Mutating a nanobody against a Reyranella soli zinc-ribbon protein

The target is the transposase zinc-ribbon domain-containing protein from Reyranella soli, possibly just one domain of it.

Target sequence: MEQELNRRTREALAMFADEVSAHRYLERVLWPDGVRCPRCRSGSRVRKLNGASTRAGTYKCYGCRKMFSLLHGTVMSSSHVPAHKWLQAIYLTDGGTRPMRPYHLHRILDVSFKTASSMMRRICEE

Starting nanobody, numbered sequentially along the chain: QVQLQESGGGVVGPGGSLRLACAFSGRTSNIKNAAWFRQTPGEERDFVAAIFWILGATSYGDFVEGRFTITRDNAKNTVNLQMNFLKPEDTADYYCAASRGILNVWTLKYWGQGTQVTVSS

Here is the predicted structure of the unmutated complex.
């Protein structure tokens, strides 16, 4: 029981260690056939922006001439919590032999108890 | 103990539209992701569309080209695929699938039996 929670905690922290790993996971999940513009749904005129002054996970659609974020339309787009902590929270609440509790989650993620409770409510809303 | 049942398939002329529905029944509270795939005889299944309601996003296969829209109707416990501007190449068996986990979105444990879409040439 305790060994399983500790193992799953180590896995979550390693799998989603930073924003780069979080964004790579989301790119694979959201666009298995390659990136698509959320407005016109074209893939052929979309480029990922990799410049030094560009935020990670930013894309440009040359059909619409607008930029968009990898996080657009996700639960993470309006949250102050970084994406990698969201994914760690989801991993930890979506498995194991015991329900995750906000008290443990807030300590694992290093976020406030209120923030952890809010995140869990949104993850477990049904 | 989750059942998926597709409906809405049929025969339509080129340029026509169809709306497929995937109804969930049984213990559906653990279903947080759904997808549509299609298959022609002798070929591998092709990804059509997916919807992830906890992550809050949708995804579409290359060949969709903006013609299809996946939506969720929580009140009716269904996931729908609106298909517009249908082409003969869209002729296939269409399957809905769902995953139990929020993050393992492509670990699709539950599958329906399929509904045939035929676009006459």
């Amino acid at each position: 029981m305790e060994q399983e929670l500790n193992r799953r905690t180590r896995e979550a922290l390693a799998m989603f260690a930073d924003e780069v790993s979080a964004h790579r996971y989301l790119e694979r999940v959201l666009w298995p056939d390659g990136v698509r513009c959320p407005r016109c749904r074209s893939g052929s005129r979309v480029r990922k922006l990799n410049g030094a002054s560009t935020r990670a996970g930013t894309y440009k659609c040359y059909g619409c001439r607008k930029m968009f974020s990898l996080l657009h339309g996700t639960v993470m787009s309006s949250s102050h919590v970084p994406a990698h902590k969201w994914l760690q929270a989801i991993y930890l609440t979506d498995g194991g032999t015991r329900p995750m509790r906000p008290y443990h989650l807030h300590r694992i993620l290093d976020v406030s108890f209120k923030t952890a409770s809010s995140m869990m409510r949104r993850i477990c809303e049904e | 103990q989750v059942q998926l049942q597709e409906s809405g398939g049929g025969v339509v002329g080129p340029g026509g539209s169809l709306r497929l529905a995937c109804a969930f029944s049984g213990r559906t509270s653990n279903i947080k992701n759904a997808a549509w795939f299609r298959q022609t005889p002798g070929e591998e299944r092709d990804f059509v569309a997916a919807i992830f309601w906890i992550l809050g996003a949708t995804s579409y296969g290359d060949f969709v080209e903006g013609r299809f829209t996946i939506t969720r109707d929580n009140a009716k416990n269904t996931v729908n695929l609106q298909m517009n501007f249908l082409k003969p190449e869209d002729t296939a068996d269409y399957y809905c699938a769902a995953s139990r986990g929020i993050l393992n979105v492509w670990t699709l444990k539950y599958w329906g039996q399929g509904t045939q879409v035929t676009v006459s040439s």

Nothing here is measured in a lab: the structures are computed, and each effect is judged by how a prediction model rates the interface.

Trial 1 is Phe52Tyr/Ile102Arg/Leu103Phe. In CDR2, Phe52 rests on the target's Val29 and Leu30. In CDR3, Ile102 lies against target Ile90 and Asp94, while Leu103 sits among Phe16, Tyr25, Ile90 and Tyr91. The variant is predicted to bind far worse, and the model cannot place it reliably. Added bulk and polarity may disturb these largely hydrophobic contacts, but no single mutation can be blamed.

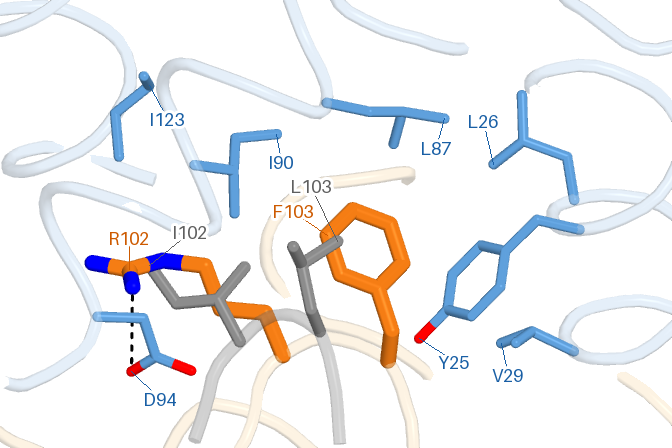
Leu103Phe and Ile102Arg near target Tyr25, Ile90 and Asp94, with old side chains gray, new ones orange and target residues blue. Dashes in these pictures mark polar contacts in a single prediction; only those that persist from model to model count as bonds in the text.

Trial 2 makes Trp106Leu in CDR3, where the tryptophan covers target Pro32 and hydrogen-bonds to the backbone of Val29. This is expected to hurt. No dependable pose emerges, but leucine lacks both a flat ring to lay against proline and a side-chain hydrogen-bond donor, and either could matter.

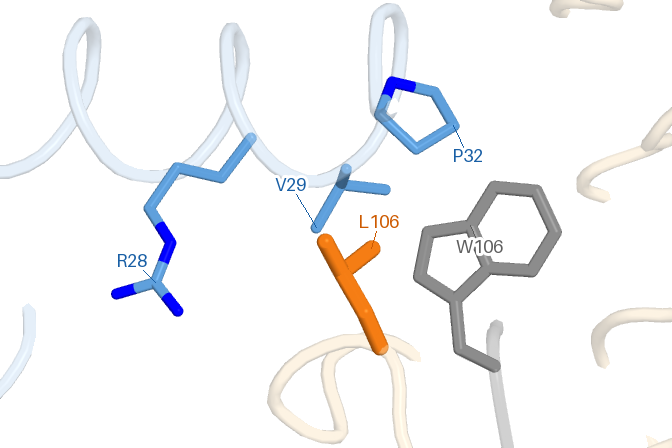
Trp106Leu beside target Arg28, Val29 and Pro32.

Trial 3, Ala57Thr, changes a CDR2 residue that only grazes the target's Leu30, Gly73 and Thr74. It ranks far worse, leaving the binding geometry uncertain. Light contact need not mean spare room: alanine may fit a gap too narrow for a branched side chain.

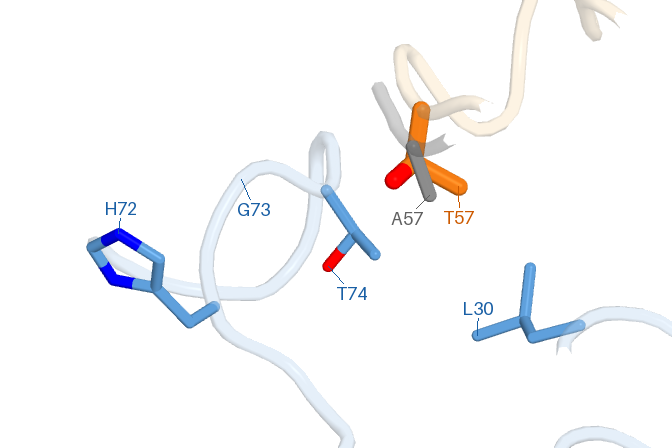
Ala57Thr with target Leu30, Gly73 and Thr74.

Trial 4 tries Leu55Phe. This CDR2 leucine pairs with target Val75 through a hydrogen bond between their backbones. The ranking is about the same, so leucine stays. Phenylalanine keeps that bond and reaches the target's Tyr25, Leu26, Val29, Leu87 and Ile90, while binder Ile102 picks up Phe16. The pocket seems to accept a nonpolar ring without rewarding the extra contact.

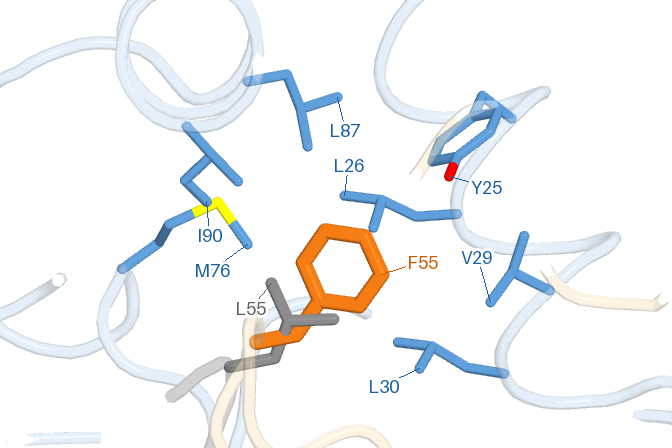
Leu55Phe among target Tyr25, Leu26, Val29, Leu87 and Ile90.

Trial 5 combines Leu55Tyr/Thr58Met/Trp106Tyr. Leu55 supplies the backbone bond to target Val75, Thr58 in CDR2 has no consistent target contact, and Trp106 meets Val29 and Pro32. Predicted binding is much worse, with no trustworthy complex to inspect. A hydroxyl in the nonpolar pocket around position 55 is one suspect, though this trial cannot separate the mutations.

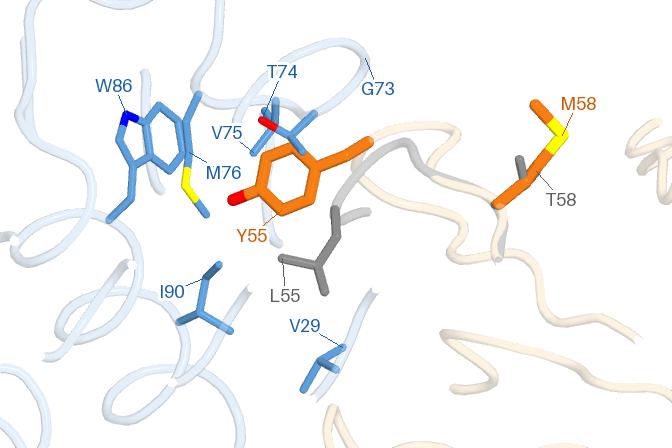
Leu55Tyr and Thr58Met overlaid on the earlier pose, near target Val29, Thr74, Val75 and Ile90.

Trial 6 is Phe52Val, at the ring that lies across the target's helix residues Val29 and Leu30. The mutation is expected to hurt badly, and the model settles on no clear pose. Valine is hydrophobic too, so the likely problem is that it is too short to cover the same surface.

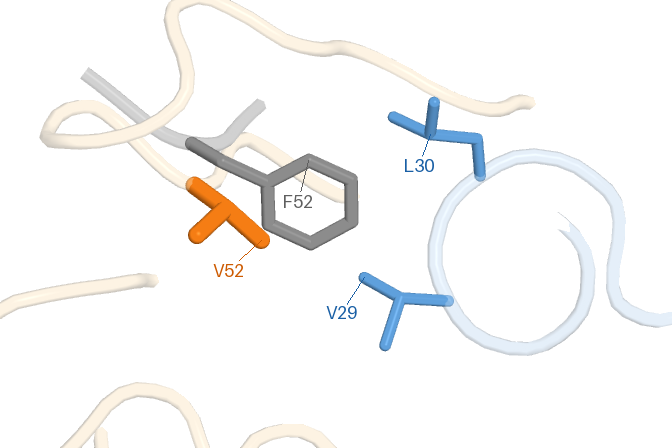
Phe52Val next to target Val29 and Leu30.

Trial 7 takes Leu55Tyr alone, again at the backbone link to target Val75. It ranks far below the current lead, still the starting design, and cannot be positioned with confidence. The comparison with phenylalanine is useful because the two differ only by a hydroxyl. That group probably crowds the pocket or is buried without a partner, and it could account for trial 5 by itself.

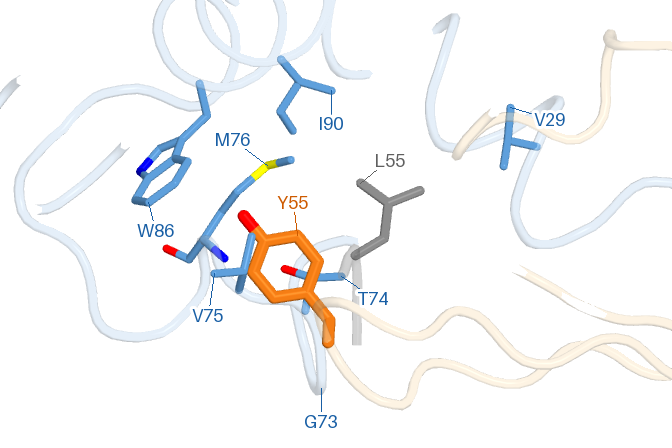
Leu55Tyr overlaid on the earlier pose, with target Val29, Val75, Met76, Trp86 and Ile90.

Trial 8 brings together Lys32Arg/Leu55Tyr/Leu103Ile. Lys32 in CDR1 brushes target Glu126, Leu55 bonds to Val75, and Leu103 contacts the patch around Tyr25 and Tyr91. The combination is predicted to bind far worse and yields no reliable structure. Since Tyr55 does that alone, we learn little about the other two mutations.

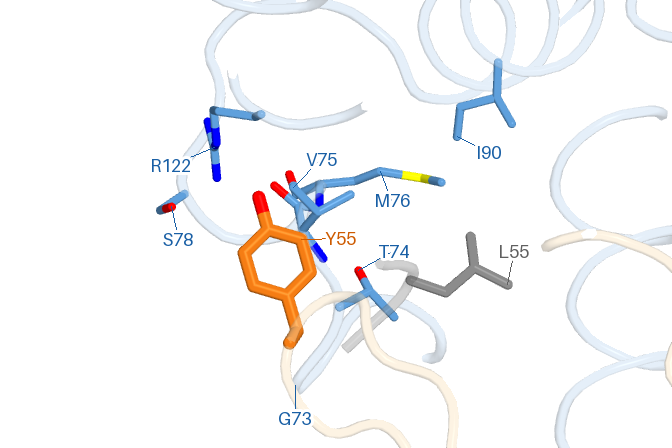
Leu55Tyr overlaid on the earlier pose, near target Thr74, Val75, Met76 and Ile90.

Trial 9, Ile102Val, trims a CDR3 side chain that touches target Ile90 and Asp94 and whose backbone hydrogen-bonds to Asp94. The variant is predicted to bind better and becomes the current lead. Valine makes the same contacts, so they do not explain the gain. Perhaps one carbon fewer lets the loop settle more easily.

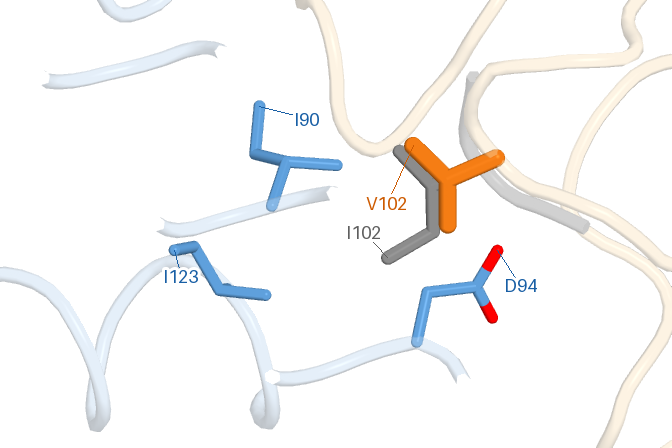
Ile102Val by target Ile90, Asp94 and Ile123.

Trial 10 is Leu103Arg. The leucine nestles against the target's Phe16, Tyr25, Ile90 and Tyr91, with a backbone hydrogen bond to Tyr25. This ranks worse, so it is dropped. Arginine contacts target Met15 instead, and binder Val102 leaves its packing on Asp94 for Tyr25 and Tyr91. Binder Asp62 also loses a backbone bond to Arg36. The charge seems to avoid the hydrophobic patch, with valine compensating only partly in this setting.

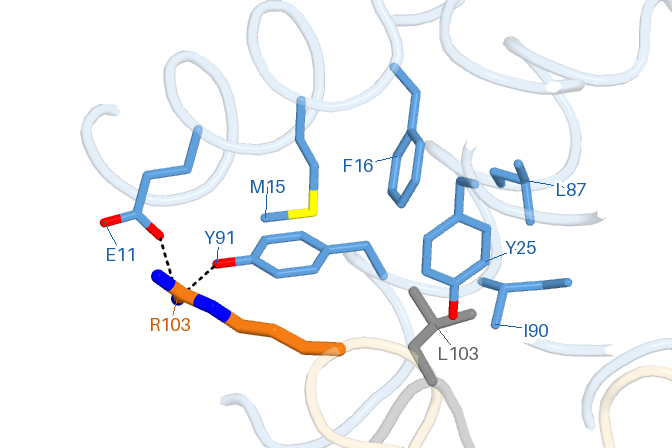
Leu103Arg with target Met15, Phe16, Tyr25, Ile90 and Tyr91.

Trial 11 makes Thr107Asp, at a CDR3 position with no lasting target contact. The mutation is expected to help and joins Val102 in the current lead. Aspartate makes no steady contact either, and the backbone bonds from binder Asp62 to target Arg36 and from Val102 to Asp94 drop out. The contacts leave the improvement unexplained, though loop shape or overall charge could play a part.

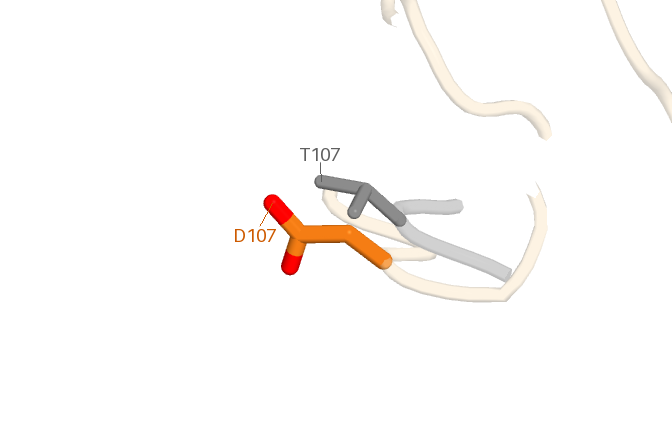
Thr107Asp, with no target residue close enough to draw.

Trial 12 changes CDR2 with Trp53Tyr/Ile54Arg/Gly56Asn. Trp53 just reaches target Glu126, Ile54 leans on Ile90, Ile123 and Glu126, and Gly56 skims the loop from Gly73 to Val75. Predicted binding improves, and all three are carried into the current lead. Arg54 forms a salt bridge with target Asp94 while still touching Ile123, Asn56 rests on Val75, and Tyr53 has no regular partner. Elsewhere, binder Leu55 gains Leu26, Val102 loses Ile90, and Trp106 loses its hydrogen bond. The salt bridge is a plausible cause, but its contribution is not isolated.

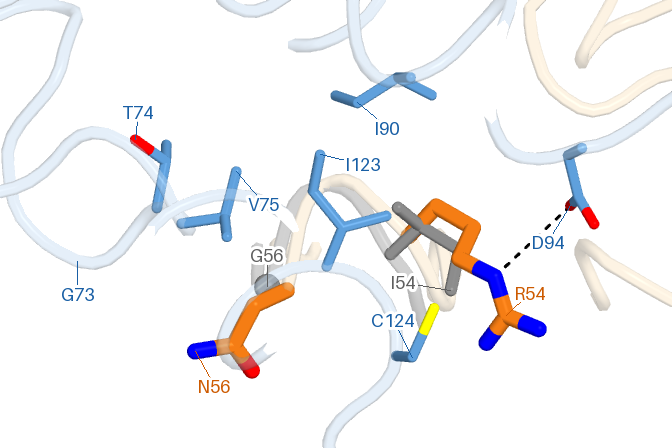
Ile54Arg and Gly56Asn near target Val75, Ile90, Asp94 and Ile123.

Trial 13 is Leu55Pro, replacing a residue that now touches target Leu26 as well as bonding to the Val75 backbone. It ranks far worse, and no convincing pose is found. Proline has no amide hydrogen and restricts the backbone, so it may break that pairing or distort the loop.

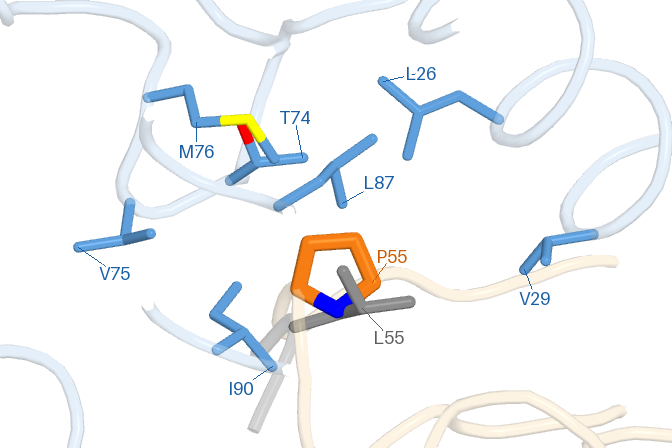
Leu55Pro among target Leu26, Val29, Val75 and Met76.

Trial 14, Ser59Ala, alters a CDR2 serine that touches target Leu30 and hydrogen-bonds to its backbone. Predicted binding is essentially unchanged, and serine is retained. Alanine keeps the packing without the bond, which suggests that the hydroxyl adds little here.

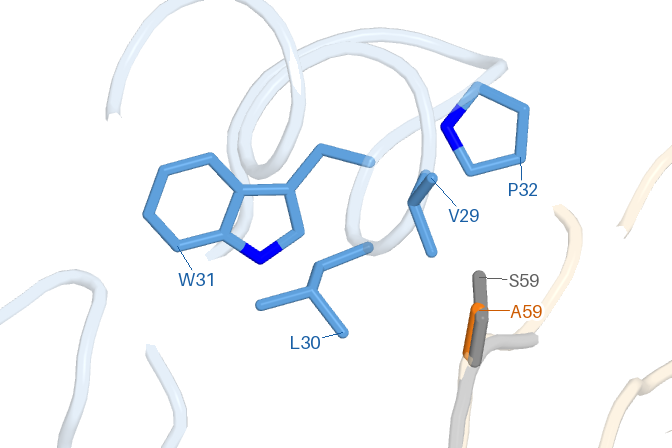
Ser59Ala beside target Leu30, Trp31 and Pro32.

Trial 15 is Arg54Ile/Leu55Gly/Trp106Tyr. Arg54 engages target Asp94 and Ile123, Leu55 meets Leu26 and Val75, and Trp106 lies on Val29 and Pro32. The set is expected to hurt greatly, and its placement is unreliable. Earlier leads managed with Ile54, so suspicion falls more on glycine emptying the pocket and loosening the loop, though the effects are mixed together.

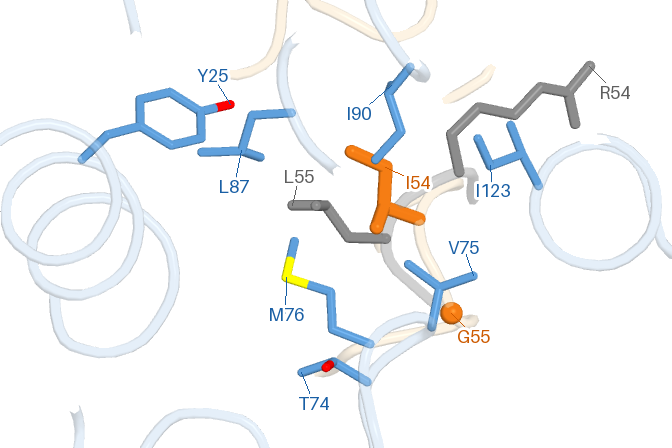
Arg54Ile and Leu55Gly overlaid on the earlier pose, with target Tyr25, Val75, Ile90 and Ile123.

Trial 16 applies Asn56Gly, restoring the original residue where asparagine rests on target Val75. It ranks level with the current lead, which keeps Asn56. Glycine again only skims the target loop, while binder Val102 regains Ile90, Trp106 recovers its bond to Val29, and Leu55 loses Leu26. Asparagine looks dispensable, pointing to position 53, 54 or both for the gain in trial 12.

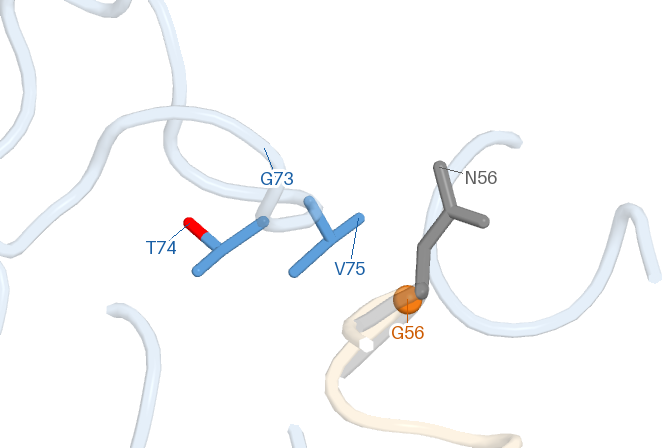
Asn56Gly alongside target Gly73, Thr74 and Val75.

Trial 17 revisits Leu103Arg in the current lead, where the leucine touches target Phe16, Tyr25, Leu87, Ile90 and Tyr91. This time the ranking hardly moves, and leucine stays. Arginine again goes to Met15. Binder Val102 shifts from Asp94 to Phe16 and Tyr25, Arg54 gains Ile90, and Lys32 loses a salt bridge to Asp94. The neighbors may now cover the vacated patch better than in trial 10, so the cost of a mutation can depend on its background.

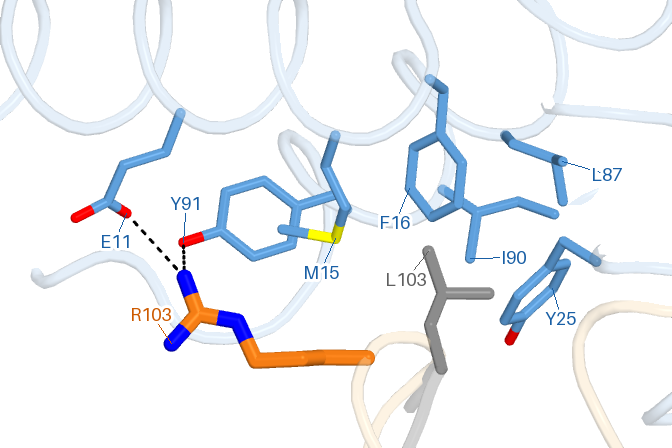
Leu103Arg near target Glu11, Met15, Phe16, Tyr25 and Tyr91.

Trial 18 tests Trp106Tyr by itself, at the ring covering target Val29 and Pro32. It is predicted to bind about as well, and tryptophan is kept. Tyrosine touches Val29 and hydrogen-bonds to its backbone, though the Pro32 contact goes, as does that of binder Leu55 with Leu26. Set beside the leucine result, this suggests the site suits an aromatic ring able to donate a hydrogen bond.

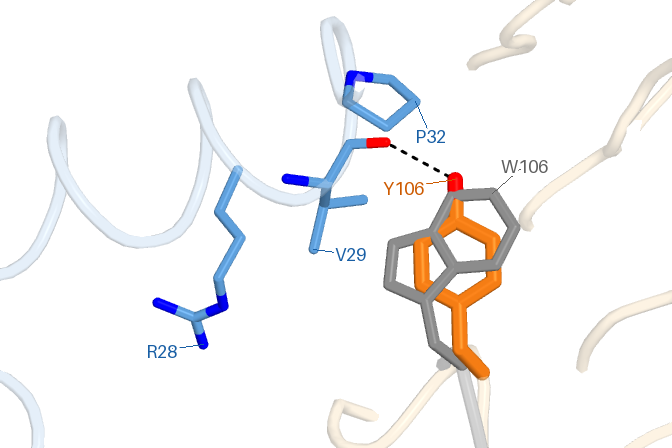
Trp106Tyr with target Arg28, Val29 and Pro32.

The best design overall is the one from trial 12, carrying Trp53Tyr/Ile54Arg/Gly56Asn/Ile102Val/Thr107Asp. It ranks far above the start and has a confidently predicted interface.

Final sequence: QVQLQESGGGVVGPGGSLRLACAFSGRTSNIKNAAWFRQTPGEERDFVAAIFYRLNATSYGDFVEGRFTITRDNAKNTVNLQMNFLKPEDTADYYCAASRGVLNVWDLKYWGQGTQVTVSS

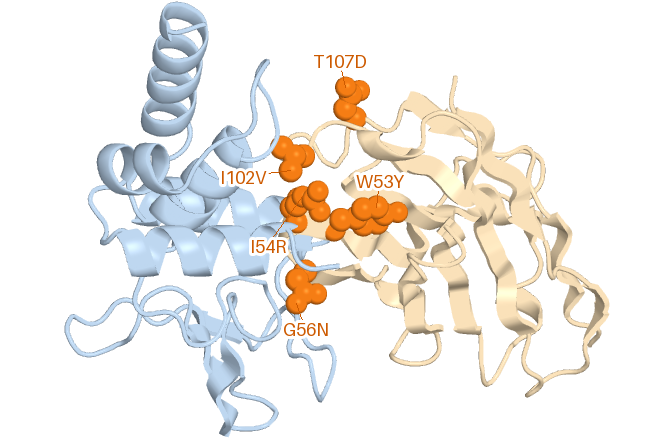
The final complex, with the target pale blue, the binder pale orange and side chains that differ from the start as orange spheres.

The predictions favor a binder that covers the target's hydrophobic helix surfaces with well-fitted side chains. That means phenylalanine at 52 over Val29 and Leu30, leucine or phenylalanine at 55 with its backbone paired to Val75, and tryptophan or tyrosine at 106 against Val29. Leucine is the safer choice at 103 for the patch around Tyr25, Ile90 and Tyr91, since arginine breaks even at best. Valine is preferred to isoleucine at 102, and aspartate to threonine at 107, for reasons the contacts do not reveal.

Around that core, the best model pairs binder Arg54 and Lys32 with target Asp94, and framework Asp62 with Arg36, although none of these salt bridges is tested alone. Positions 56 and 59 tolerate the small residues tried. The predictions argue against tyrosine or proline at 55, threonine in place of Ala57, and swapping the aromatic rings for valine at 52 or leucine at 106.